# Side-chain swaps in a minibinder against DinB

The target was the bacterial damage-inducible protein DinB: MPSLAQLLLTELDQEMPGTRRTLERVPEGRDDWKPHEKSMPLGYLAGLVATMPGWIVSMIAEDQLDLAAPGRYQTRAFGTSAELVRAFDQAVRDARAAIQGASDERLVTTSWRLMMNDQVLSKQSRYEAVRVSALNHRYHHRAQLTIYLRLHEKPVPSLYGPSADEAYPGA

The starting minibinder was: GHHHKEVLKSEEVKFHNRRGQFVVVTAELVKEGDKRYADIRIRIKDDDNDSDDFDEEITAKVPPIENKDGLAFLVEFIVFFIKYQ

The two are predicted to dock like this:
């Protein structure tokens, strides 16, 4: 049976190329744009998609992350698609290294905490934090980002089947 | 001196977490003198409790996100993590 780390690495290999293609197509100079006043601005959304894989490092290799002082994990806009892609590539490399070093025991039997100053906001197994917060949550935001690409007349990548702009698989 | 506290914006979200507990997250963007912060309040109770009283409360003053919609995004981010607890 494959380890949890092997399953996560396979998922990264399957999902990250499409995410990369999405980030490559983010238009410059539009960071403050949003489709609705209640929607997330494009720059912040793209930054979330680009940097969330880096949270996997905290979830596996650290004990907690303080949302009130997130340090290097803070999401922000990056200004250009080249900067987004550069940040994403680094986050994926770091996440891959952390996953490769993780045992099933560490992932399942030890916990990661999201903190707000000295108070515990959330406590999950490391695996659940990676699965839900770093992966599932990011796919949700990637889907939102592809809508923003469409609204800016940028080609939407083929992710799980063809799009109006691309034949499957991601050609 | 007199501390004038001005609430610039507020957000509130109610939901049940995975354990079935009822949760209310309240956030206020506050200006107090020259400083601004997000005042976060999280209240939790077991759903099988018919009382209006809450069993747990977490409060914190945190830096605001530098964006006019930042309070709502902060709340959404917090809710996401609590909901899967």
């Amino acid at each position: 049976m494959p380890s949890l780390a092997q399953l996560l690495l396979t998922e990264l290999d399957q999902e990250m190329p499409g995410t990369r293609r999405t980030l490559e197509r983010v238009p410059e100079g539009r960071d403050d744009w949003k489709p609705h006043e209640k929607s997330m601005p494009l720059g912040y959304l793209a930054g979330l998609v680009a940097t969330m894989p880096g949270w996997i490092v905290s979830m596996i290799a650290e004990d907690q992350l303080d949302l009130a002082a997130p340090g290097r994990y803070q999401t922000r806009a990056f200004g250009t698609s080249a900067e987004l892609v550069r940040a994403f590539d680094q986050a994926v490399r770091d996440a891959r290294a952390a996953i490769q070093g993780a045992s099933d025991e560490r992932l399942v039997t030890t916990s990661w905490r999201l903190m707000m100053n000295d108070q515990v906001l959330s406590k999950q197994s490391r695996y659940e934090a990676v699965r839900v917060s770093a992966l599932n949550h990011r796919y949700h935001h990637r889907a939102q980002l592809t809508i923003y690409l469409r609204l800016h007349e940028k080609p939407v990548p083929s992710l799980y089947g063809p799009s109006a702009d691309e034949a499957y698989p991601g050609a | 001196g007199h501390h004038h506290k001005e609430v610039l914006k507020s957000e509130e979200v109610k939901f049940h977490n995975r354990r079935g507990q009822f949760v209310v997250v309240t956030a206020e963007l506050v200006k107090e003198g020259d400083k601004r912060y997000a005042d976060i309040r999280i209240r939790i109770k077991d759903d099988d409790n018919d009382s209006d009283d809450f069993d747990e409360e977490i409060t914190a003053k945190v830096p605001p996100i530098e964006n006019k919609d930042g309070l709502a995004f902060l709340v959404e981010f917090i809710v996401f993590f609590i909901k899967y607890q």

Every structure and every change in binding described here was predicted by a computational model, and none was measured.

## N67D

Our first candidate was N67D, and the verdict was an equivalent predicted binder. In a binder loop, Asn67 only grazed the target's Pro41. Aspartate rested against target Tyr44 but also sat near the negative charge of target Asp32, so a gain and a penalty may have cancelled. The starting design stayed.

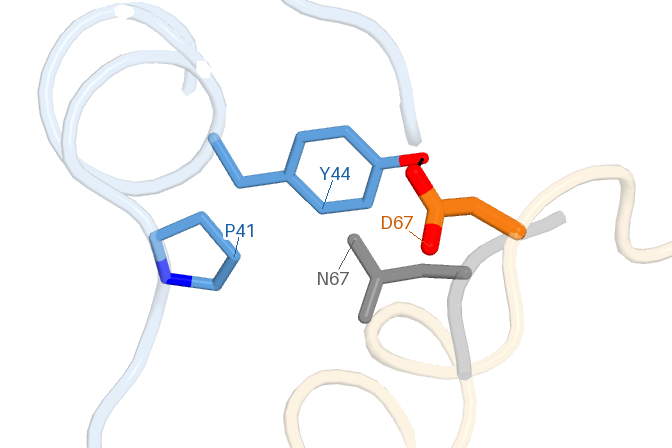
N67D near target Pro41 and Tyr44, with the old side chain in gray, the new one in orange and target residues in blue. These views use one predicted model apiece and draw its polar contacts as dashes; only those that persist from model to model count as bonds in the text.

## R18V

The takeaway for R18V was that predicted binding held steady. The binder's loop residue Arg18 had only brushed target Glu128, and valine found no lasting partner. Binder Ile78 also lost its contact with target Leu67. The swap was not kept.

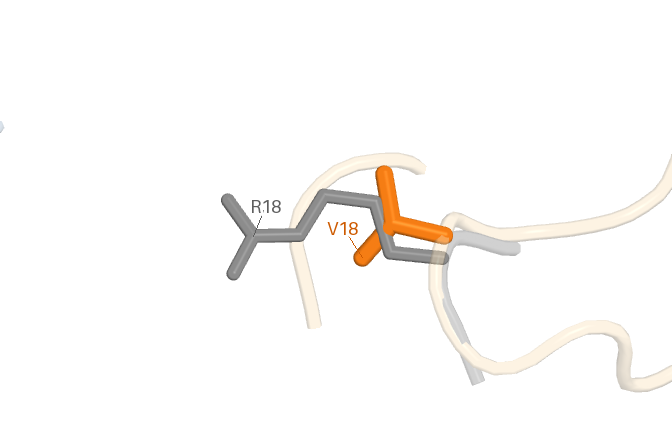
R18V, with the old binder laid onto the new pose and no target residue close enough to draw.

## I78Y and Q85L

The model placed I78Y with Q85L below the starting design. In the binder's helix, Ile78 had lain against target Leu67 and Met116, while the terminal Gln85 had hydrogen-bonded to target Ser122 and the Lys123 backbone. This candidate could not be reliably positioned on the target, so its contacts could not tell us which swap did harm.

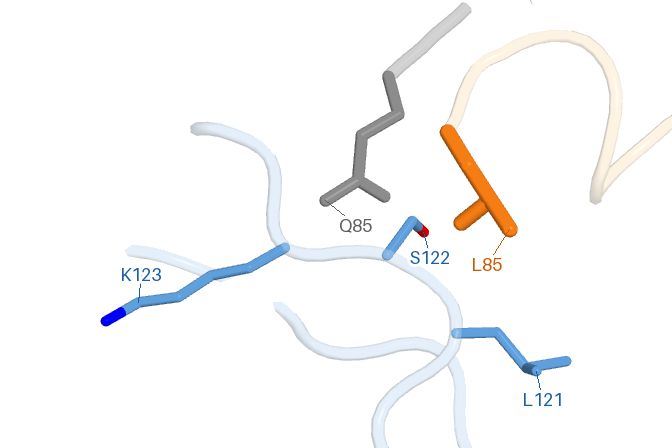
Q85L beside target Leu121, Ser122 and Lys123.

## A60G

Against the target, A60G was predicted to perform far better than the starting design. Ala60, on the binder's fourth strand, had pressed on target Met116, whereas glycine only skimmed Met116 and Asn117. Elsewhere, binder Phe81 gained contact with target Met59. Perhaps losing the methyl group let the binder settle more snugly, though the contacts hardly explained so large a gain. A60G was carried forward.

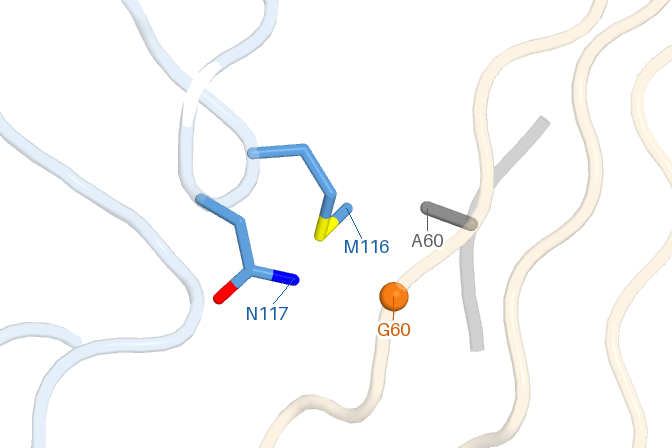
A60G beside target Met116 and Asn117.

## F80H

Next came F80H, which left modelled binding essentially unaffected. On the binder's helix, histidine covered the same target residues as phenylalanine, Val132, Ser133 and His137, and added a hydrogen bond to Ser133. This partly polar patch seemed to accept either ring, and Phe80 stayed.

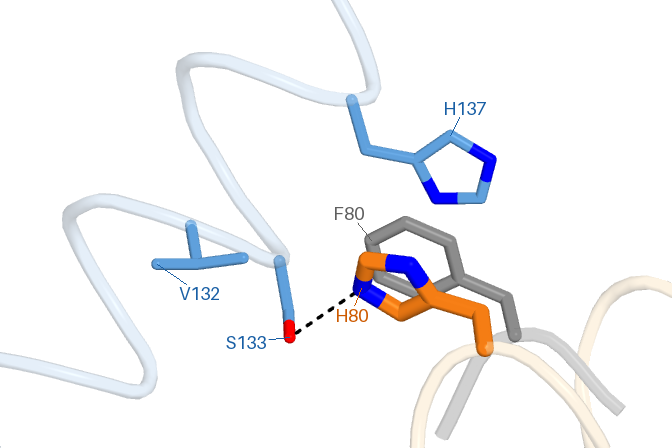
F80H against target Val132, Ser133 and His137.

## K61W and E76F

For K61W with E76F, the computed verdict was an equivalent binder. On the fourth strand, Lys61 had grazed target Ala68 and Met116, and Trp61 formed a backbone hydrogen bond to target Asn117. In the helix, Phe76 leaned on target His141, which Glu76 had scarcely reached. However, binder Ile42 and Ile58 lost their hold on target Leu121 and Met116 respectively, possibly offsetting the gains. Neither swap was kept.

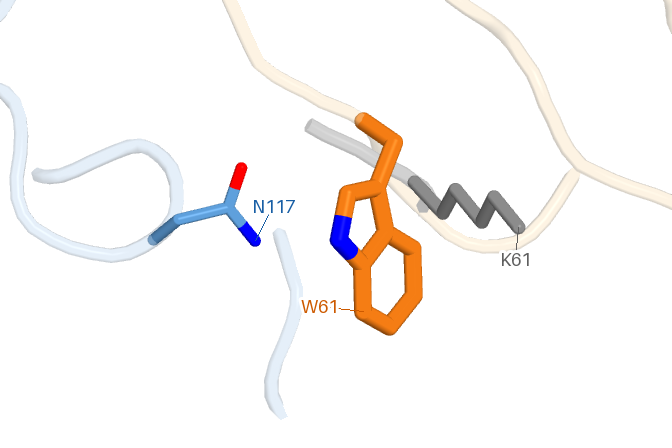
K61W beside target Asn117.

## V62W and L74V

With V62W and L74V, the takeaway was that predicted binding deteriorated. Val62 on the fourth strand had touched target Leu67 and Met116, but tryptophan kept only Leu67. In the helix, shortening Leu74 to valine removed its contact with target Tyr73, and binder Phe77 lost Tyr73 too. New contacts elsewhere apparently did not make up for the disturbed hydrophobic packing. Either swap could have been responsible, and both were dropped.

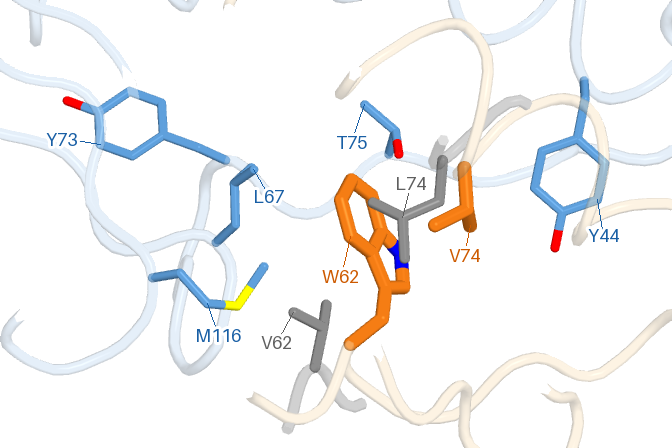
V62W and L74V among target Tyr44, Leu67, Tyr73, Thr75 and Met116.

## F81A

The prediction for F81A fell below the best design so far. From the binder's helix, Phe81 had nestled among target Trp55, Met59, Trp112, Leu114, Ser122 and Ser133. Alanine made only glancing contact with Leu114 and Ser122. The likely cost was leaving a largely hydrophobic pocket unfilled, and Phe81 was retained.

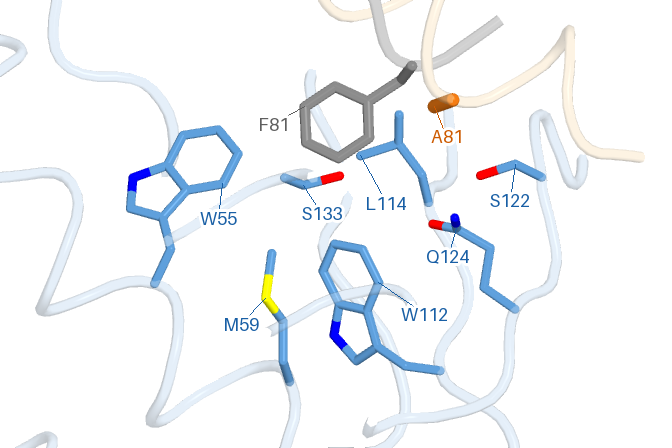
F81A among target Trp55, Met59, Trp112, Leu114, Ser122, Gln124 and Ser133.

## I42R

In the model, I42R performed worse than the best design so far. Ile42, on the binder's third strand, had rested on target Leu121. Arginine kept that contact and added a hydrogen bond to the Leu121 backbone, while binder Asp69 slipped away from target Pro41. A charge beside a hydrophobic side chain may have cost more than the bond repaid. Isoleucine stayed.

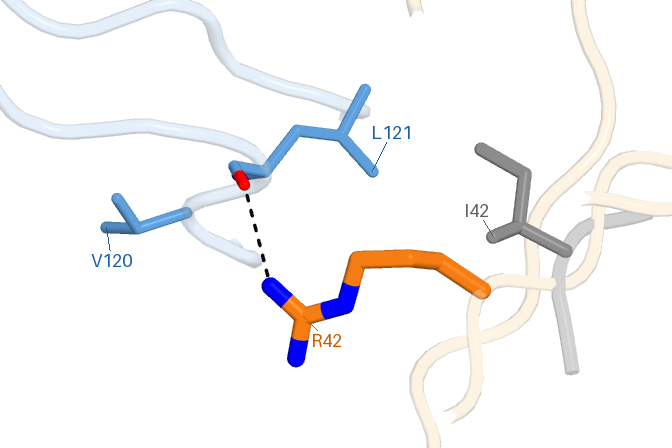
I42R beside target Val120 and Leu121.

## P63S

Then came P63S, and predicted binding was greatly enhanced by it. In the loop after the binder's fourth strand, Pro63 had only brushed target Leu67, Ala68 and Tyr73. Serine formed a backbone-to-backbone hydrogen bond with target Gly71, and binder Ile65 came to rest on target Tyr73. Proline restricts the backbone and has no amide hydrogen, so replacing it plausibly let the two loops pair. P63S joined A60G in the best design so far.

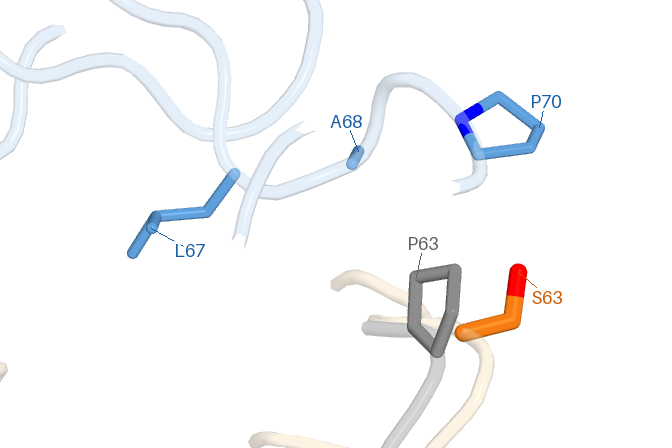
P63S near target Leu67, Ala68 and Pro70.

## F73N and Y84Q

The verdict on F73N with Y84Q, both in the binder's helix, was an improved predicted binder. Binder Phe73 had contacted target Met40, Tyr44, Leu48 and Thr75. Asparagine gave up Leu48 but gained a backbone hydrogen bond to the target's Tyr73. Gln84 reached target Val132, whereas Tyr84 had no stable contact in the preceding design.

Binder Leu74 also gained a backbone hydrogen bond to target Tyr73, and binder Arg18 a salt bridge to target Glu128. The added polar pairing may have helped, but neither swap could be credited alone. Both were carried forward.

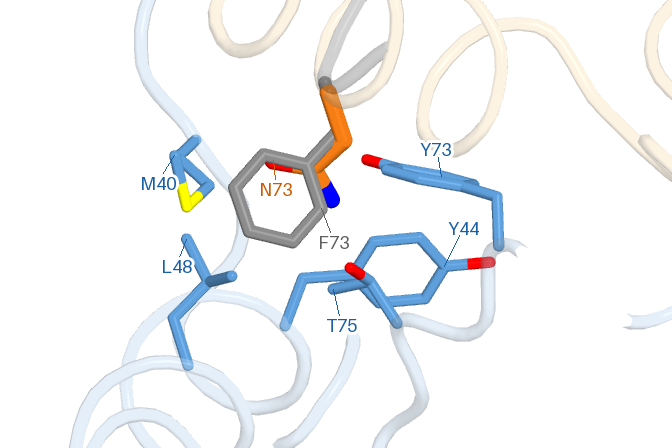
F73N among target Met40, Tyr44, Leu48, Tyr73 and Thr75.

## E57M

For E57M, the takeaway was that computed binding held steady. This fourth-strand position made a backbone hydrogen bond to target Gln119 with either residue, which probably explained why the side chain mattered little. Glu57 remained.

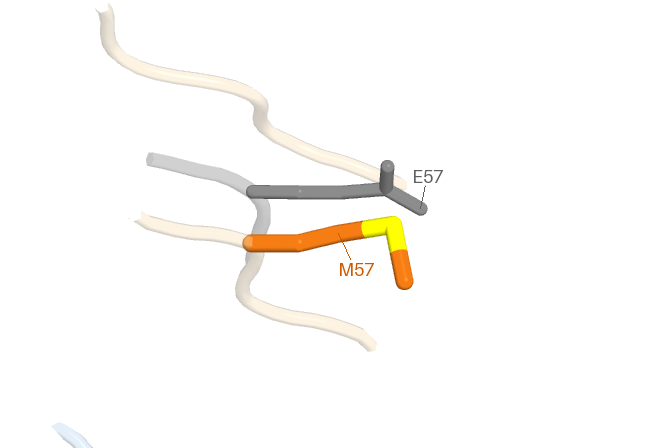
E57M, with no target residue near enough to be shown.

## Q85I

The model ranked Q85I below the best design so far. At the binder's end, isoleucine still touched target Ser122 but could not make glutamine's hydrogen bonds to Ser122 and the Lys123 backbone. Binder Phe81 lost its contact with Ser122 as well. This suggested a need for a polar side chain, consistent with the earlier candidate containing Q85L. Gln85 stayed.

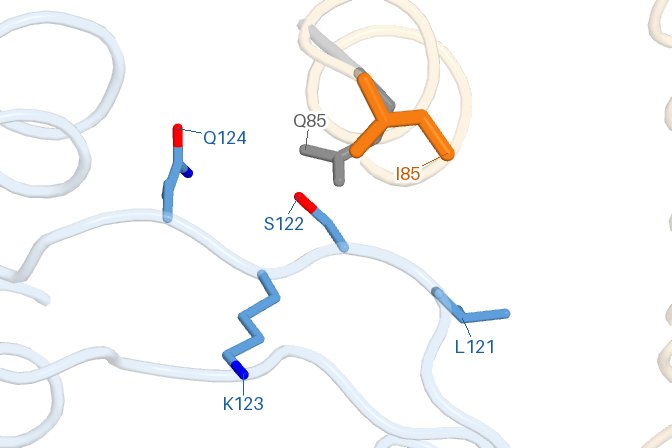
Q85I beside target Leu121, Ser122, Lys123 and Gln124.

## K61T

K61T was predicted to perform on par with the best design so far. Lysine and threonine alike only skimmed target Leu67, Ala68 and Met116. As with the candidate containing K61W, this strand side chain appeared to contribute little. The swap was set aside.

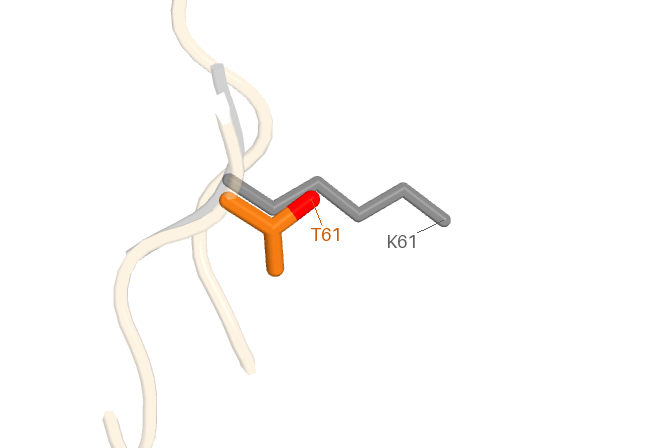
K61T, with no target residue within drawing distance.

## V62K and F77M

Next were V62K and F77M, which together greatly diminished modelled binding. Binder Val62 had sat among target Leu67, Tyr73 and Met116. Lysine hydrogen-bonded to the backbones of Leu67 and Tyr73 but let go of Met116. In the helix, Phe77 had spanned target Trp55, Leu67, Tyr73 and Leu114, whereas methionine touched Tyr73 and His137.

The bond between binder Ser63 and target Gly71 also vanished, as did packing by binder Ile40 and Ile42. A charge in a hydrophobic cluster, the missing ring, or both could have been to blame. Neither swap was kept.

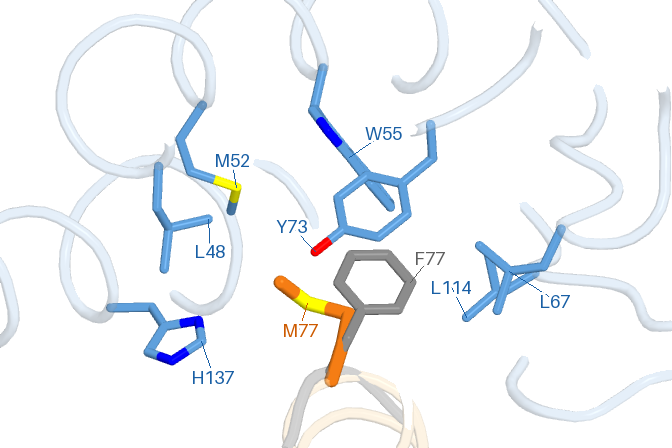
F77M among target Leu48, Met52, Trp55, Leu67, Tyr73, Leu114 and His137.

## K68T

For K68T, the predicted verdict was an equivalent binder. Early in the binder's helix, Lys68 had formed a salt bridge with target Glu37 while lying near the like charge of target Lys34. Threonine made no lasting contact, so attraction and repulsion probably disappeared together. Lys68 was retained.

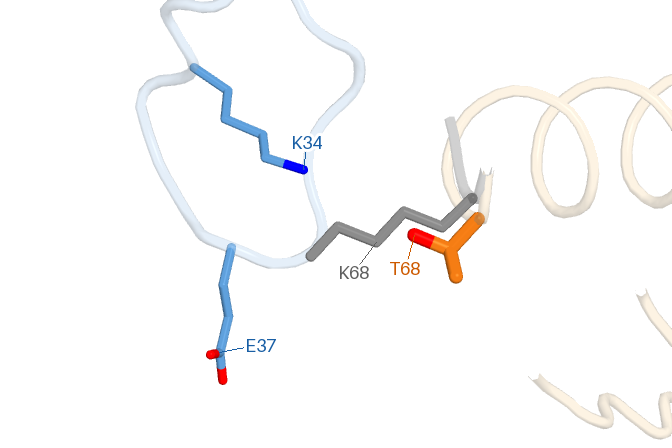
K68T near target Lys34 and Glu37.

## V62W and F81D

The takeaway for V62W with F81D was that predicted binding deteriorated sharply. Binder Val62 had contacted target Leu67, Tyr73 and Met116, and binder Phe81 had filled the pocket around target Met59, Trp112 and Leu114. No trustworthy arrangement emerged for this candidate. Burying aspartate in that pocket would probably be costly, but V62W had also appeared in a poorer candidate, so the blame could not be divided. Both were dropped.

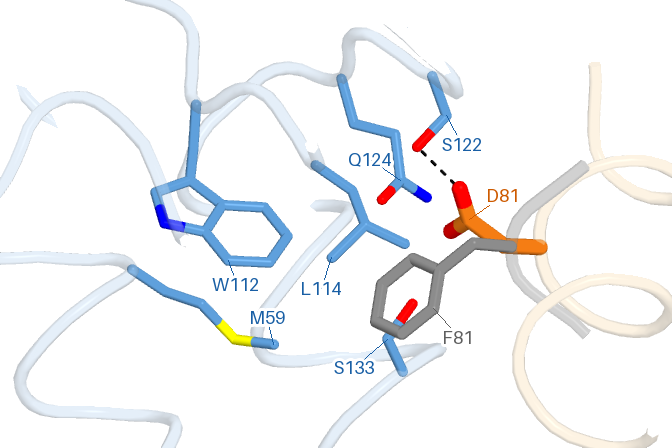
F81D among target Met59, Trp112, Leu114, Ser122, Gln124 and Ser133.

## The final design and what DinB favored

The best design overall combined A60G, P63S, F73N and Y84Q. It was predicted to bind far better than the start, with a confidently modelled interface.

Its sequence was: GHHHKEVLKSEEVKFHNRRGQFVVVTAELVKEGDKRYADIRIRIKDDDNDSDDFDEEITGKVSPIENKDGLANLVEFIVFFIKQQ

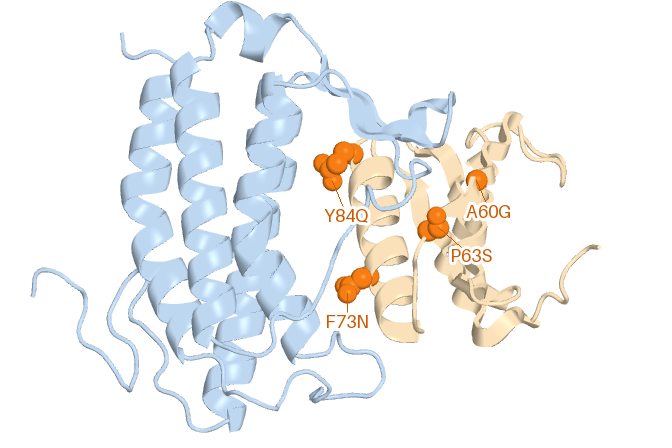
The whole final complex, with the target in pale blue, the binder in pale orange and side chains that differ from the start as orange spheres.

The predictions favored a hydrophobic center on the binder's helix, with Phe81 in the target pocket around Met59, Trp112 and Leu114, and Phe77 against target Trp55, Leu67 and Tyr73. Beside it, they favored aliphatic side chains: Ile42 on target Leu121, and Val62, Leu74 and Ile78 around target Leu67 and Tyr73. Single swaps supported Phe81 and Ile42, while evidence for the others came from paired swaps.

Around that center, the predictions favored glycine at binder position 60, serine at 63 pairing with target Gly71, Asn73 together with Gln84, and a hydrogen-bonding glutamine at 85. Binder positions 18, 57, 61, 67, 68, 76 and 80 tolerated the swaps tried. The changes to avoid, by these predictions, were shrinking Phe81, putting a charge at 42 and making 85 hydrophobic, and, less certainly, putting a charge at 81 or a bulky or charged side chain at 62.